# A helical minibinder against the ribonuclease P protein

We began with an 88-residue helical binder, modelled against the protein component of ribonuclease P from Pseudomonadota.

Target: MLGAPKAGLNSAPEGDRAGQGAAVSSQGFPANQRLLRSAMFRAVLGDRCRSGDGLFTVYARENGLTRARIGITVSRKVSLRAVRRNRIKRLVRESFRHRGAIIVGLDVVAIARPHASAATNNDIIQSLEKHWTRVDHRCRKS

Starting design: SEEKEEEKSELREDYEDLAAQADDEIDEELDRAKEQGVEGVDKMSKDELIDFLKDTGEIGDQINELDSLKADLKEMLQKMIDEVAAAQ

Backbone model:
Amino acid sequence: MLGAPKAGLNSAPEGDRAGQGAAVSSQGFPANQRLLRSAMFRAVLGDRCRSGDGLFTVYARENGLTRARIGITVSRKVSLRAVRRNRIKRLVRESFRHRGAIIVGLDVVAIARPHASAATNNDIIQSLEKHWTRVDHRCRKS
Amino acid sequence: SEEKEEEKSELREDYEDLAAQADDEIDEELDRAKEQGVEGVDKMSKDELIDFLKDTGEIGDQINELDSLKADLKEMLQKMIDEVAAAQ
């Protein structure tokens, strides 16, 4: 009965394999980069710290980690066509992956606004990059 | 005041969009389950299929988290509405 009570194994040498994971979910992100739990969304939205324009509203909150995490919302108000909504989600994921250094230590929720459906890829990317910079300035305490 | 009512309206819209997205994602998981040929799925109601899937691995966990998010958003919105009403 002497035992070895726990499986205490390996801590990941560093938690950010930057968009890599053993299994990529239907959202195209590894689990450590996604807001997966309702409590995380509640915390981010509850701070009411946000940046918005005609294409997106982005909420953010400090998370105490050495990485960023994101939740992405593109509702049917933006487009009734799933392929159109998925295009926007893909562009948000790409921007997040490329610019994650700006928002390291933040949890963000990106909400597409209806006008994003008609926006070019470049307009979407430019809007998101402005929001990353703005929440980096507005939503850090200290 | 008018600023608090406008903030409430903007936050309400954002919360409703998030809740609608969670509903859409649940529907997508149900469609995947039907496409994967789960035996008997054609005879299940939507609620029965959700209950079945909630006990199964990653799909069930994702549905449970989406349902929890919807409940939290509704509570946060109601709390915000109550705060504005109390300030009047």
């Amino acid at each position: 009965m002497l035992g070895a009570p726990k499986a205490g194994l390996n801590s990941a040498p560093e938690g950010d394999r930057a968009g890599q994971g053993a299994a990529v979910s239907s959202q195209g992100f590894p689990a450590n980069q996604r807001l997966l739990r309702s409590a995380m969304f509640r915390a981010v939205l509850g701070d009411r710290c946000r940046s918005g324009d005609g294409l997106f509203t982005v909420y953010a909150r400090e998370n105490g980690l050495t990485r960023a995490r994101i939740g992405i919302t593109v509702s049917r108000k933006v487009s009734l066509r799933a392929v159109r909504r998925n295009r926007i989600k893909r562009l948000v994921r790409e921007s997040f992956r490329h610019r994650g250094a700006i928002i390291v230590g933040l949890d963000v929720v990106a909400i597409a606004r209806p006008h994003a459906s008609a926006a070019t890829n470049n307009d979407i990317i430019q809007s998101l990059e402005k929001h990353w910079t703005r929440v980096d300035h507005r939503c850090r305490k200290s | 005041s008018e600023e608090k009512e406008e903030e409430k309206s903007e936050l309400r819209e954002d919360y409703e969009d998030l809740a609608a997205q969670a509903d859409d994602e649940i529907d997508e998981e149900l469609d995947r389950a039907k496409e994967q040929g789960v035996e008997g799925v054609d005879k299940m109601s939507k609620d029965e299929l959700i209950d079945f899937l909630k006990d199964t691995g990653e799909i069930g966990d994702q549905i449970n988290e989406l349902d929890s998010l919807k409940a939290d958003l509704k509570e946060m919105l109601q709390k915000m509405i109550d705060e504005v009403a109390a300030a009047q």

The binder laid its first and third helices across the target. Its L18 and L69 met a largely hydrophobic patch that included target F41, L45 and I111, while its acidic side chains paired with target R42, R48, R50, R76 and K77.

Every structure and outcome here was computed, with no binding measurements behind it. Each step changed the best binder so far, which we will call the current lead.

## 1. Positions 18 and 32

We saw L to P at position 18, with R to A at position 32. L18 had rested against target L45, T73 and I111; R32 had no steady partner. The predicted effect on binding was unfavorable, and the starting design stayed. No reliable pose emerged. Proline probably disrupted the first helix, though the changes were not separated.

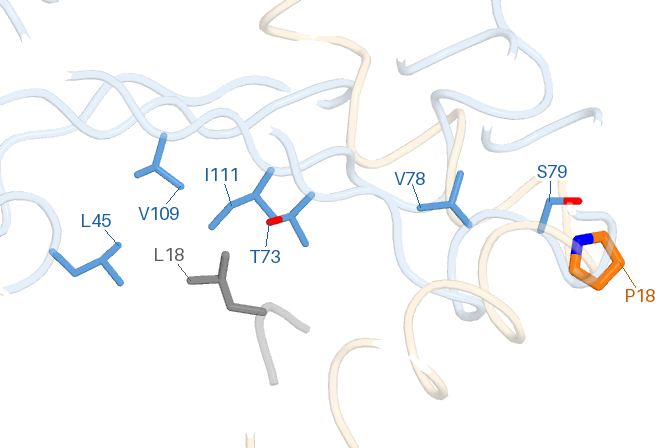
L to P at position 18, overlaid on the earlier pose, with the old side chain gray, the new one orange, and target residues including L45, T73 and I111 blue. Throughout, dashed lines are the polar contacts of just the one model drawn; some don't hold up in repeat predictions, and the text doesn't count them.

## 2. Positions 14 and 21

Next came D to G at position 14 and Q to K at position 21. D14 had hydrogen-bonded to target Y59, and Q21 to the backbone of target V74. The computed verdict was a loss. The binder's placement became uncertain, perhaps because those bonds had helped to position it.

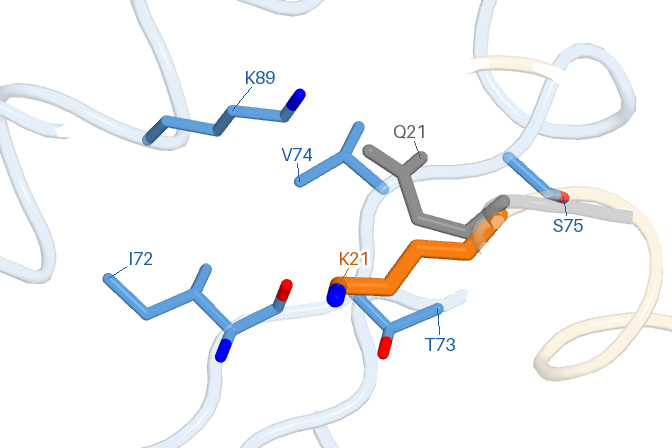
Q to K at position 21, overlaid on the earlier pose beside target T73, V74 and S75.

## 3. Position 13

E to T at position 13 replaced a residue that only grazed target K77. This form was predicted to grip about as tightly, and was not kept. Threonine found no steady partner, but there had apparently been little to lose.

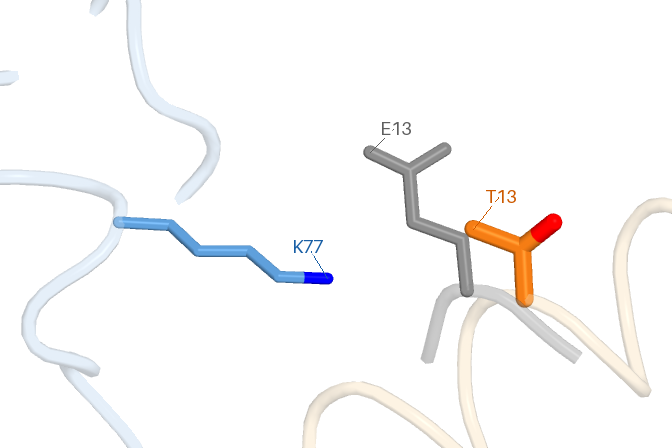
E to T at position 13, beside target K77.

## 4. Position 69

In the third helix, L to P at position 69 replaced a leucine lying against target S38 and F41. Modelling suggested that the binder lost affinity. It could not be placed reliably, plausibly because proline lacks the backbone hydrogen that a helix uses for bonding.

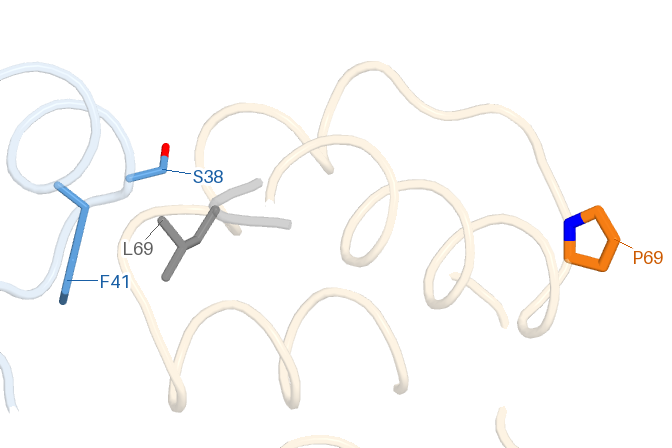
L to P at position 69, overlaid on the earlier pose beside target S38 and F41.

## 5. Position 24

D to W at position 24 replaced an aspartate salt-bridged to target R76. Predicted affinity was compromised. There was no dependable pose to inspect, but the bulky indole may have fitted poorly while offering nothing in return for the charge pair.

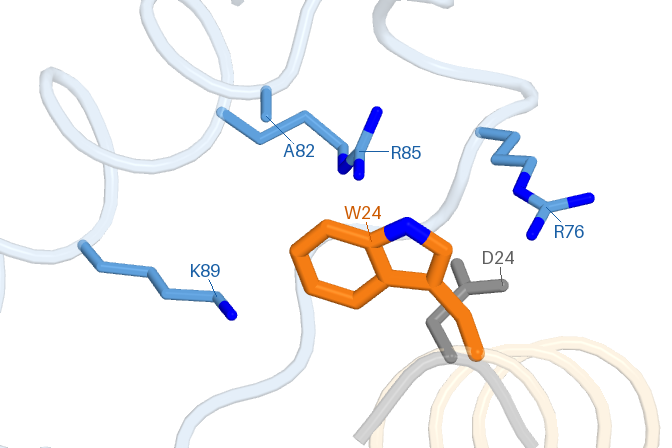
D to W at position 24, overlaid on the earlier pose beside target R76 and R85.

## 6. Position 24

D to Y at position 24 replaced that same partner of target R76. The computed effect was roughly nil, so aspartate stayed. Tyrosine lay against target R76 and hydrogen-bonded to target R85. The pose shifted, and binder Q21 lost its bond to the target backbone. Gains and losses may have cancelled.

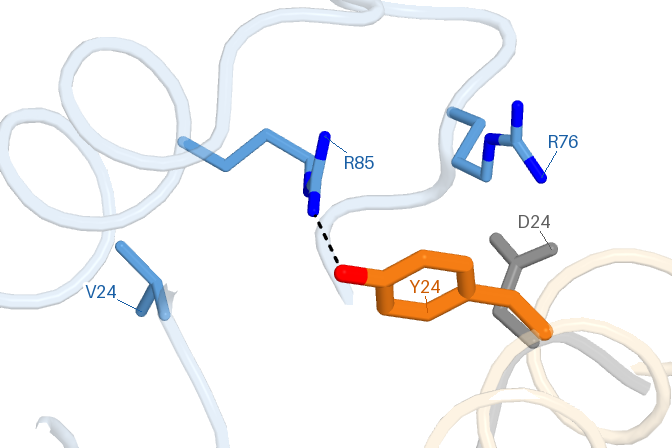
D to Y at position 24 near target R76 and R85, with the old binder overlaid on the new pose.

## 7. Positions 62 and 83

This step combined Q to A at position 62 with E to D at position 83. Q62 had no lasting contact, while E83 paired with target R48. The predicted verdict was a gain, and both changes entered the current lead.

A62 touched target R34, and D83 kept the salt bridge. As the pose shifted, binder E7, D17 and A20 gained contacts with target R50, I111 and K77, respectively; binder L11 left target Y59, and binder Y15 left target L45. Shorter side chains may have let the binder settle better, but neither change could be credited alone.

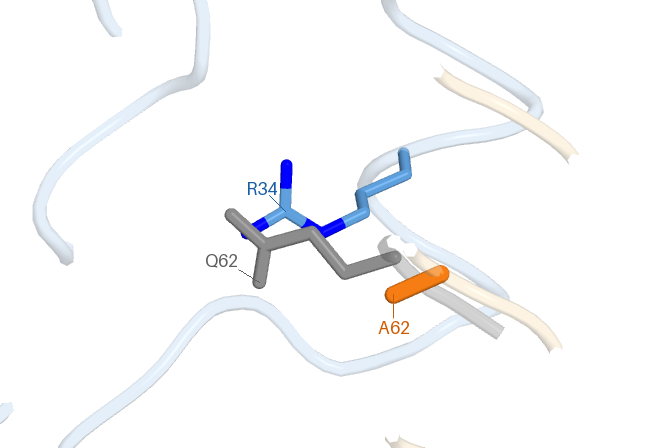
Q to A at position 62, beside target R34.

## 8. Positions 32 and 65

R to V at position 32 came with E to H at position 65. R32 still lacked a steady partner, whereas E65 touched target L35, hydrogen-bonded to S38 and paired with R42. This form was expected to grip less tightly. Its pose was unresolved; losing the acid beside an arginine was one plausible cause.

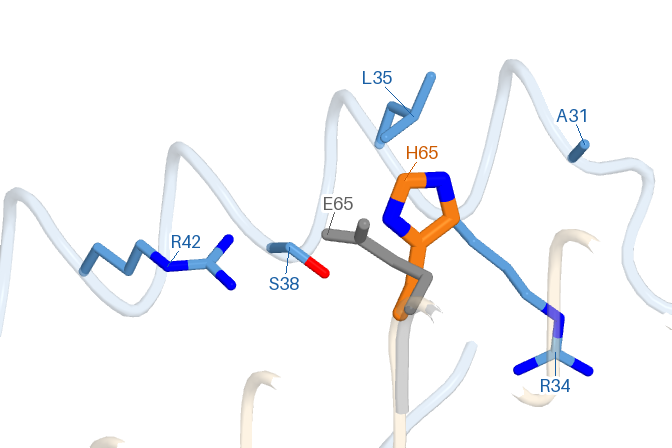
E to H at position 65, overlaid on the earlier pose beside target L35, S38 and R42.

## 9. Positions 20 and 21

Here we had A to R at position 20 and Q to R at position 21. The old residues had touched target K77 and T73, respectively. Modelling suggested a large loss of affinity. No trustworthy pose remained, and together the long, positive side chains probably crowded or repelled an already basic surface.

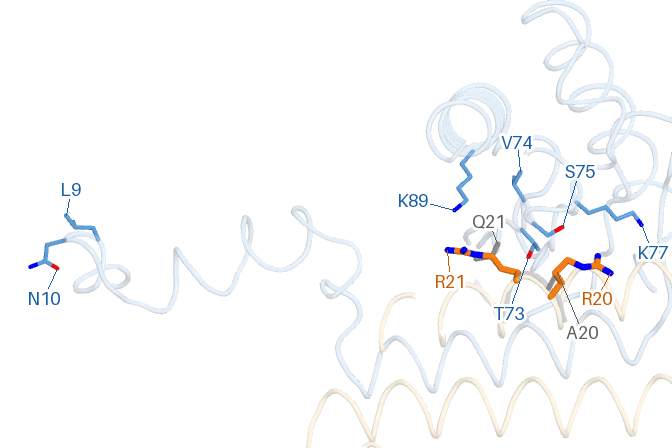
A to R at position 20 and Q to R at position 21, near target T73, V74 and K77.

## 10. Position 77

L to F at position 77 replaced a leucine that met target L45. Predicted affinity improved, and F77 joined the current lead. The ring kept that contact and reached target Y59, while binder L73 also settled against target L45. The larger side chain seemed to cover the hydrophobic patch more fully.

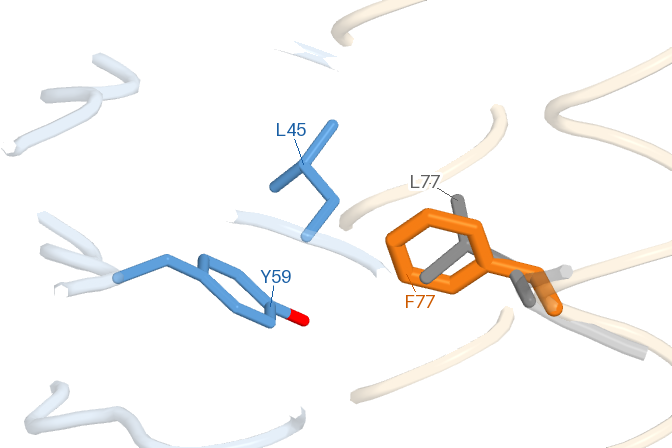
L to F at position 77, beside target L45 and Y59.

## 11. Position 10

E to I at position 10 replaced a glutamate paired with target R50. The modelled effect on binding was unfavorable. Isoleucine only brushed target T57 and R113, and salt bridges from binder D14 to target R113 and binder D27 to target R76 disappeared too. Reduced charge pairing was the likely cost.

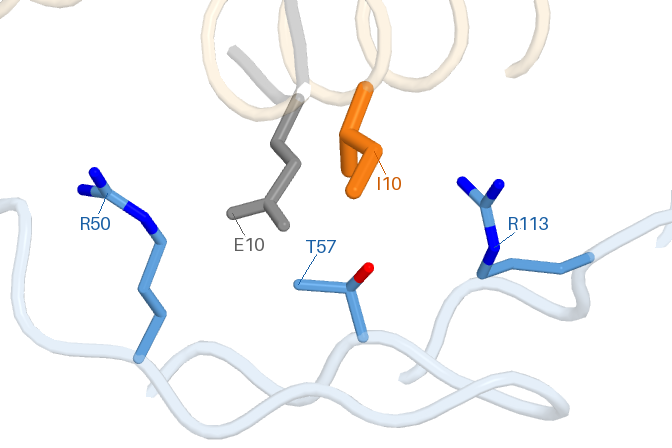
E to I at position 10, near target R50, T57 and R113.

## 12. Position 18

L to W at position 18 replaced a leucine nestled among target F41, L45, T73 and I111. The computed verdict was neutral, so leucine stayed. Tryptophan kept all those partners except I111. Binder L69 and L73 gained target F41, while binder D17 lost target I111 and binder M76 lost target L45. The extra bulk apparently just redistributed the packing.

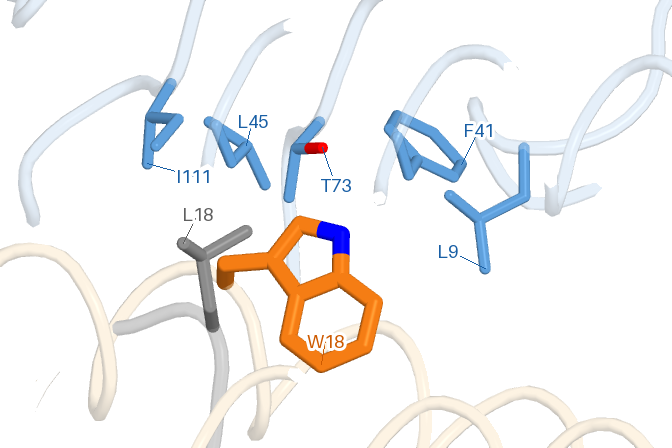
L to W at position 18, among target F41, L45, T73 and I111.

## 13. Positions 14 and 80

D to M at position 14 accompanied M to Y at position 80. By now D14 hydrogen-bonded to target T57 and Y59 and paired with target R113; M80 lay along target R48. This form was predicted to grip far less tightly. It had no convincing pose. Methionine could not replace the aspartate's polar bonds, which may have mattered, though the tyrosine could also have contributed.

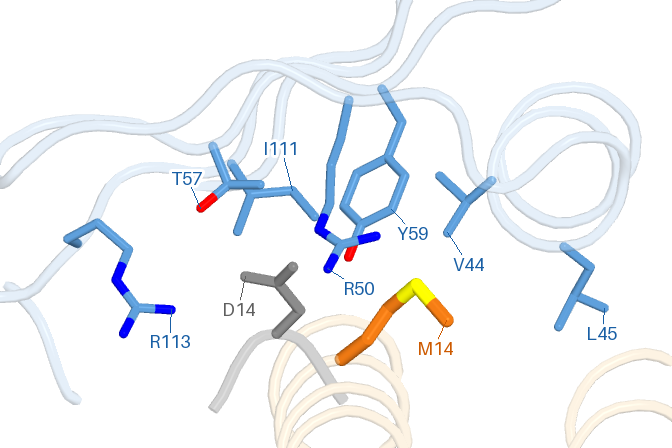
D to M at position 14, near target T57, Y59 and R113.

## 14. Position 13

E to R at position 13 reversed the charge of a residue now paired with target R113. Modelling suggested that the binder roughly retained its affinity, and glutamate stayed. The new arginine sat near the like charge of target R113, and binder E10 lost its bridge to target R50. These contacts did not explain the tolerance.

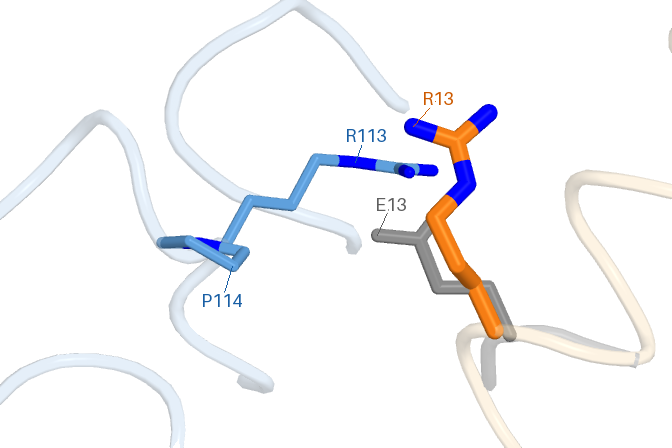
E to R at position 13, beside target R113 and P114.

## 15. Position 80

M to I at position 80 replaced the methionine lying along target R48. Computed affinity was reduced. Isoleucine touched the same arginine, so the contacts offered no clear reason; perhaps a branched side chain suited this helical site less well than a flexible one.

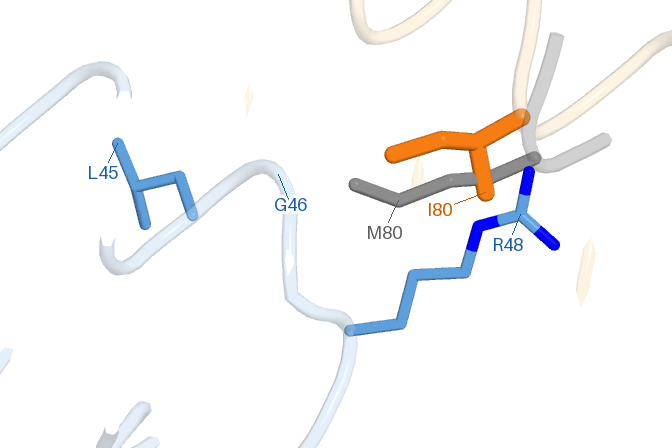
M to I at position 80, near target L45, G46 and R48.

## 16. Position 14

D to E at position 14 lengthened the acid that engaged target T57, Y59, I111 and R113. The predicted effect was strongly unfavorable. Glutamate kept the hydrogen bonds, but exchanged target R113 for R50 and left I111. Binder D17 also lost target I111, and binder L18 and L73 lost target L45. One extra carbon apparently disturbed the surrounding fit, even with the charge preserved.

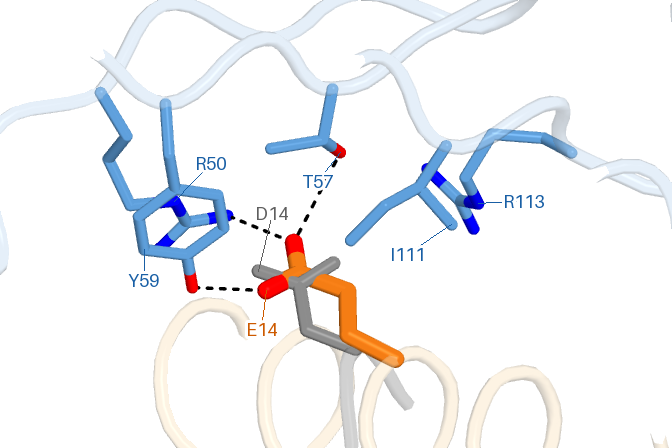
D to E at position 14, among target R50, T57, Y59, I111 and R113.

## 17. Position 13

E to Y at position 13 again replaced the glutamate paired with target R113. The modelled verdict was a loss. Tyrosine leaned on target R113 and P114, while binder L73 lost target L45. Since arginine had been tolerated here, the ring's bulk seemed a likelier cause than the missing salt bridge.

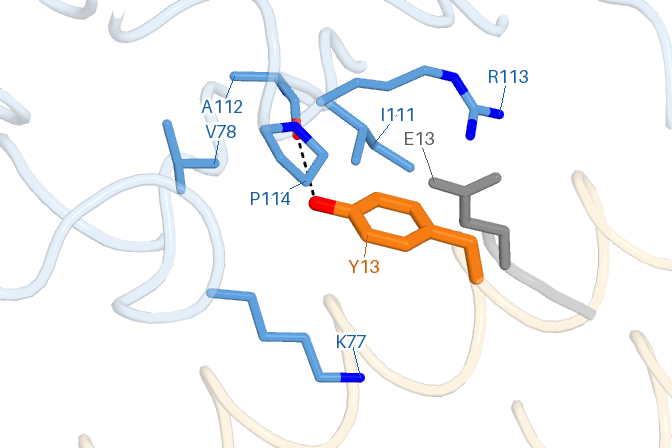
E to Y at position 13, near target K77, R113 and P114.

## 18. Positions 11 and 72

L to D at position 11 came with D to P at position 72. L11 had rested on target R50, and D72 had paired with target R42. This form was expected to grip far more weakly. Its placement was uncertain. Proline may have distorted the third helix as well as removing a salt bridge, but its share could not be isolated.

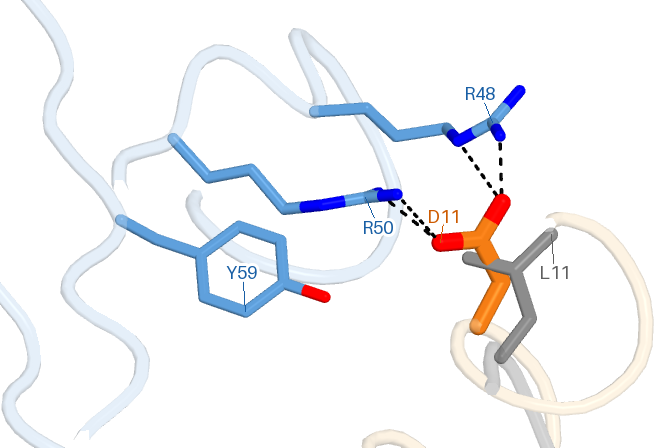
L to D at position 11, near target R48, R50 and Y59.

## 19. Position 17

D to L at position 17 replaced an aspartate that bridged to target K77 and R113 and touched target I111. Modelling suggested that the binder gained affinity, and L17 entered the current lead. Leucine nestled against target I111, R113 and P114, although binder E10 lost target R50 and binder M76 lost target L45. Nonpolar packing here was apparently worth more than the charge pairs.

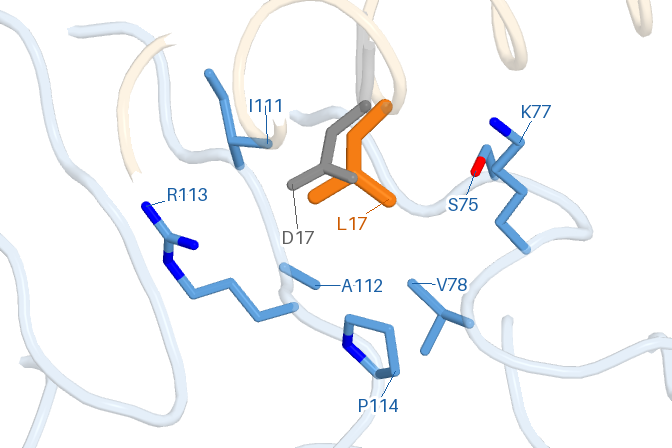
D to L at position 17, near target K77, I111, R113 and P114.

## What the predictions favored

That last design was the best overall, with predicted binding far better than the start. It carried D to L at position 17, Q to A at position 62, L to F at position 77 and E to D at position 83.

Final design: SEEKEEEKSELREDYELLAAQADDEIDEELDRAKEQGVEGVDKMSKDELIDFLKDTGEIGDAINELDSLKADLKEMFQKMIDDVAAAQ

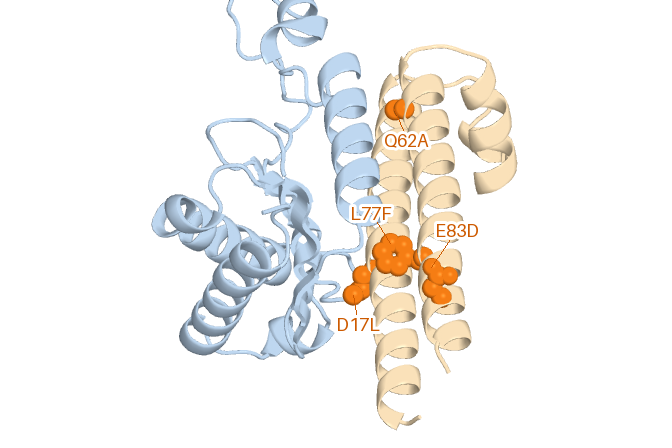
The final complex, with the target pale blue, the binder pale orange, and side chains that differ from the start as orange spheres.

So what did this target want? The predictions favored a hydrophobic centre, with binder L17, L18, L73 and F77 covering the surface around target F41, L45, Y59 and I111. Leucine beat aspartate at position 17 and phenylalanine beat leucine at 77, while tryptophan added nothing at 18. Beside that centre they favored a short acid, binder D14, bonded to target T57, Y59 and R113; even glutamate fared far worse.

Around the edge, the favored design met target arginines with acids, including binder E7, D24, D27, E65, D72 and D83, though tyrosine could stand in at 24. Glutamate was preferred to isoleucine at binder position 10, although its salt bridge did not persist, and methionine to isoleucine at 80. Binder A62 and D83 were supported only as a pair.

The predictions argued against tyrosine at binder position 13, tryptophan at 24, paired arginines at 20 and 21, and proline within either contacting helix.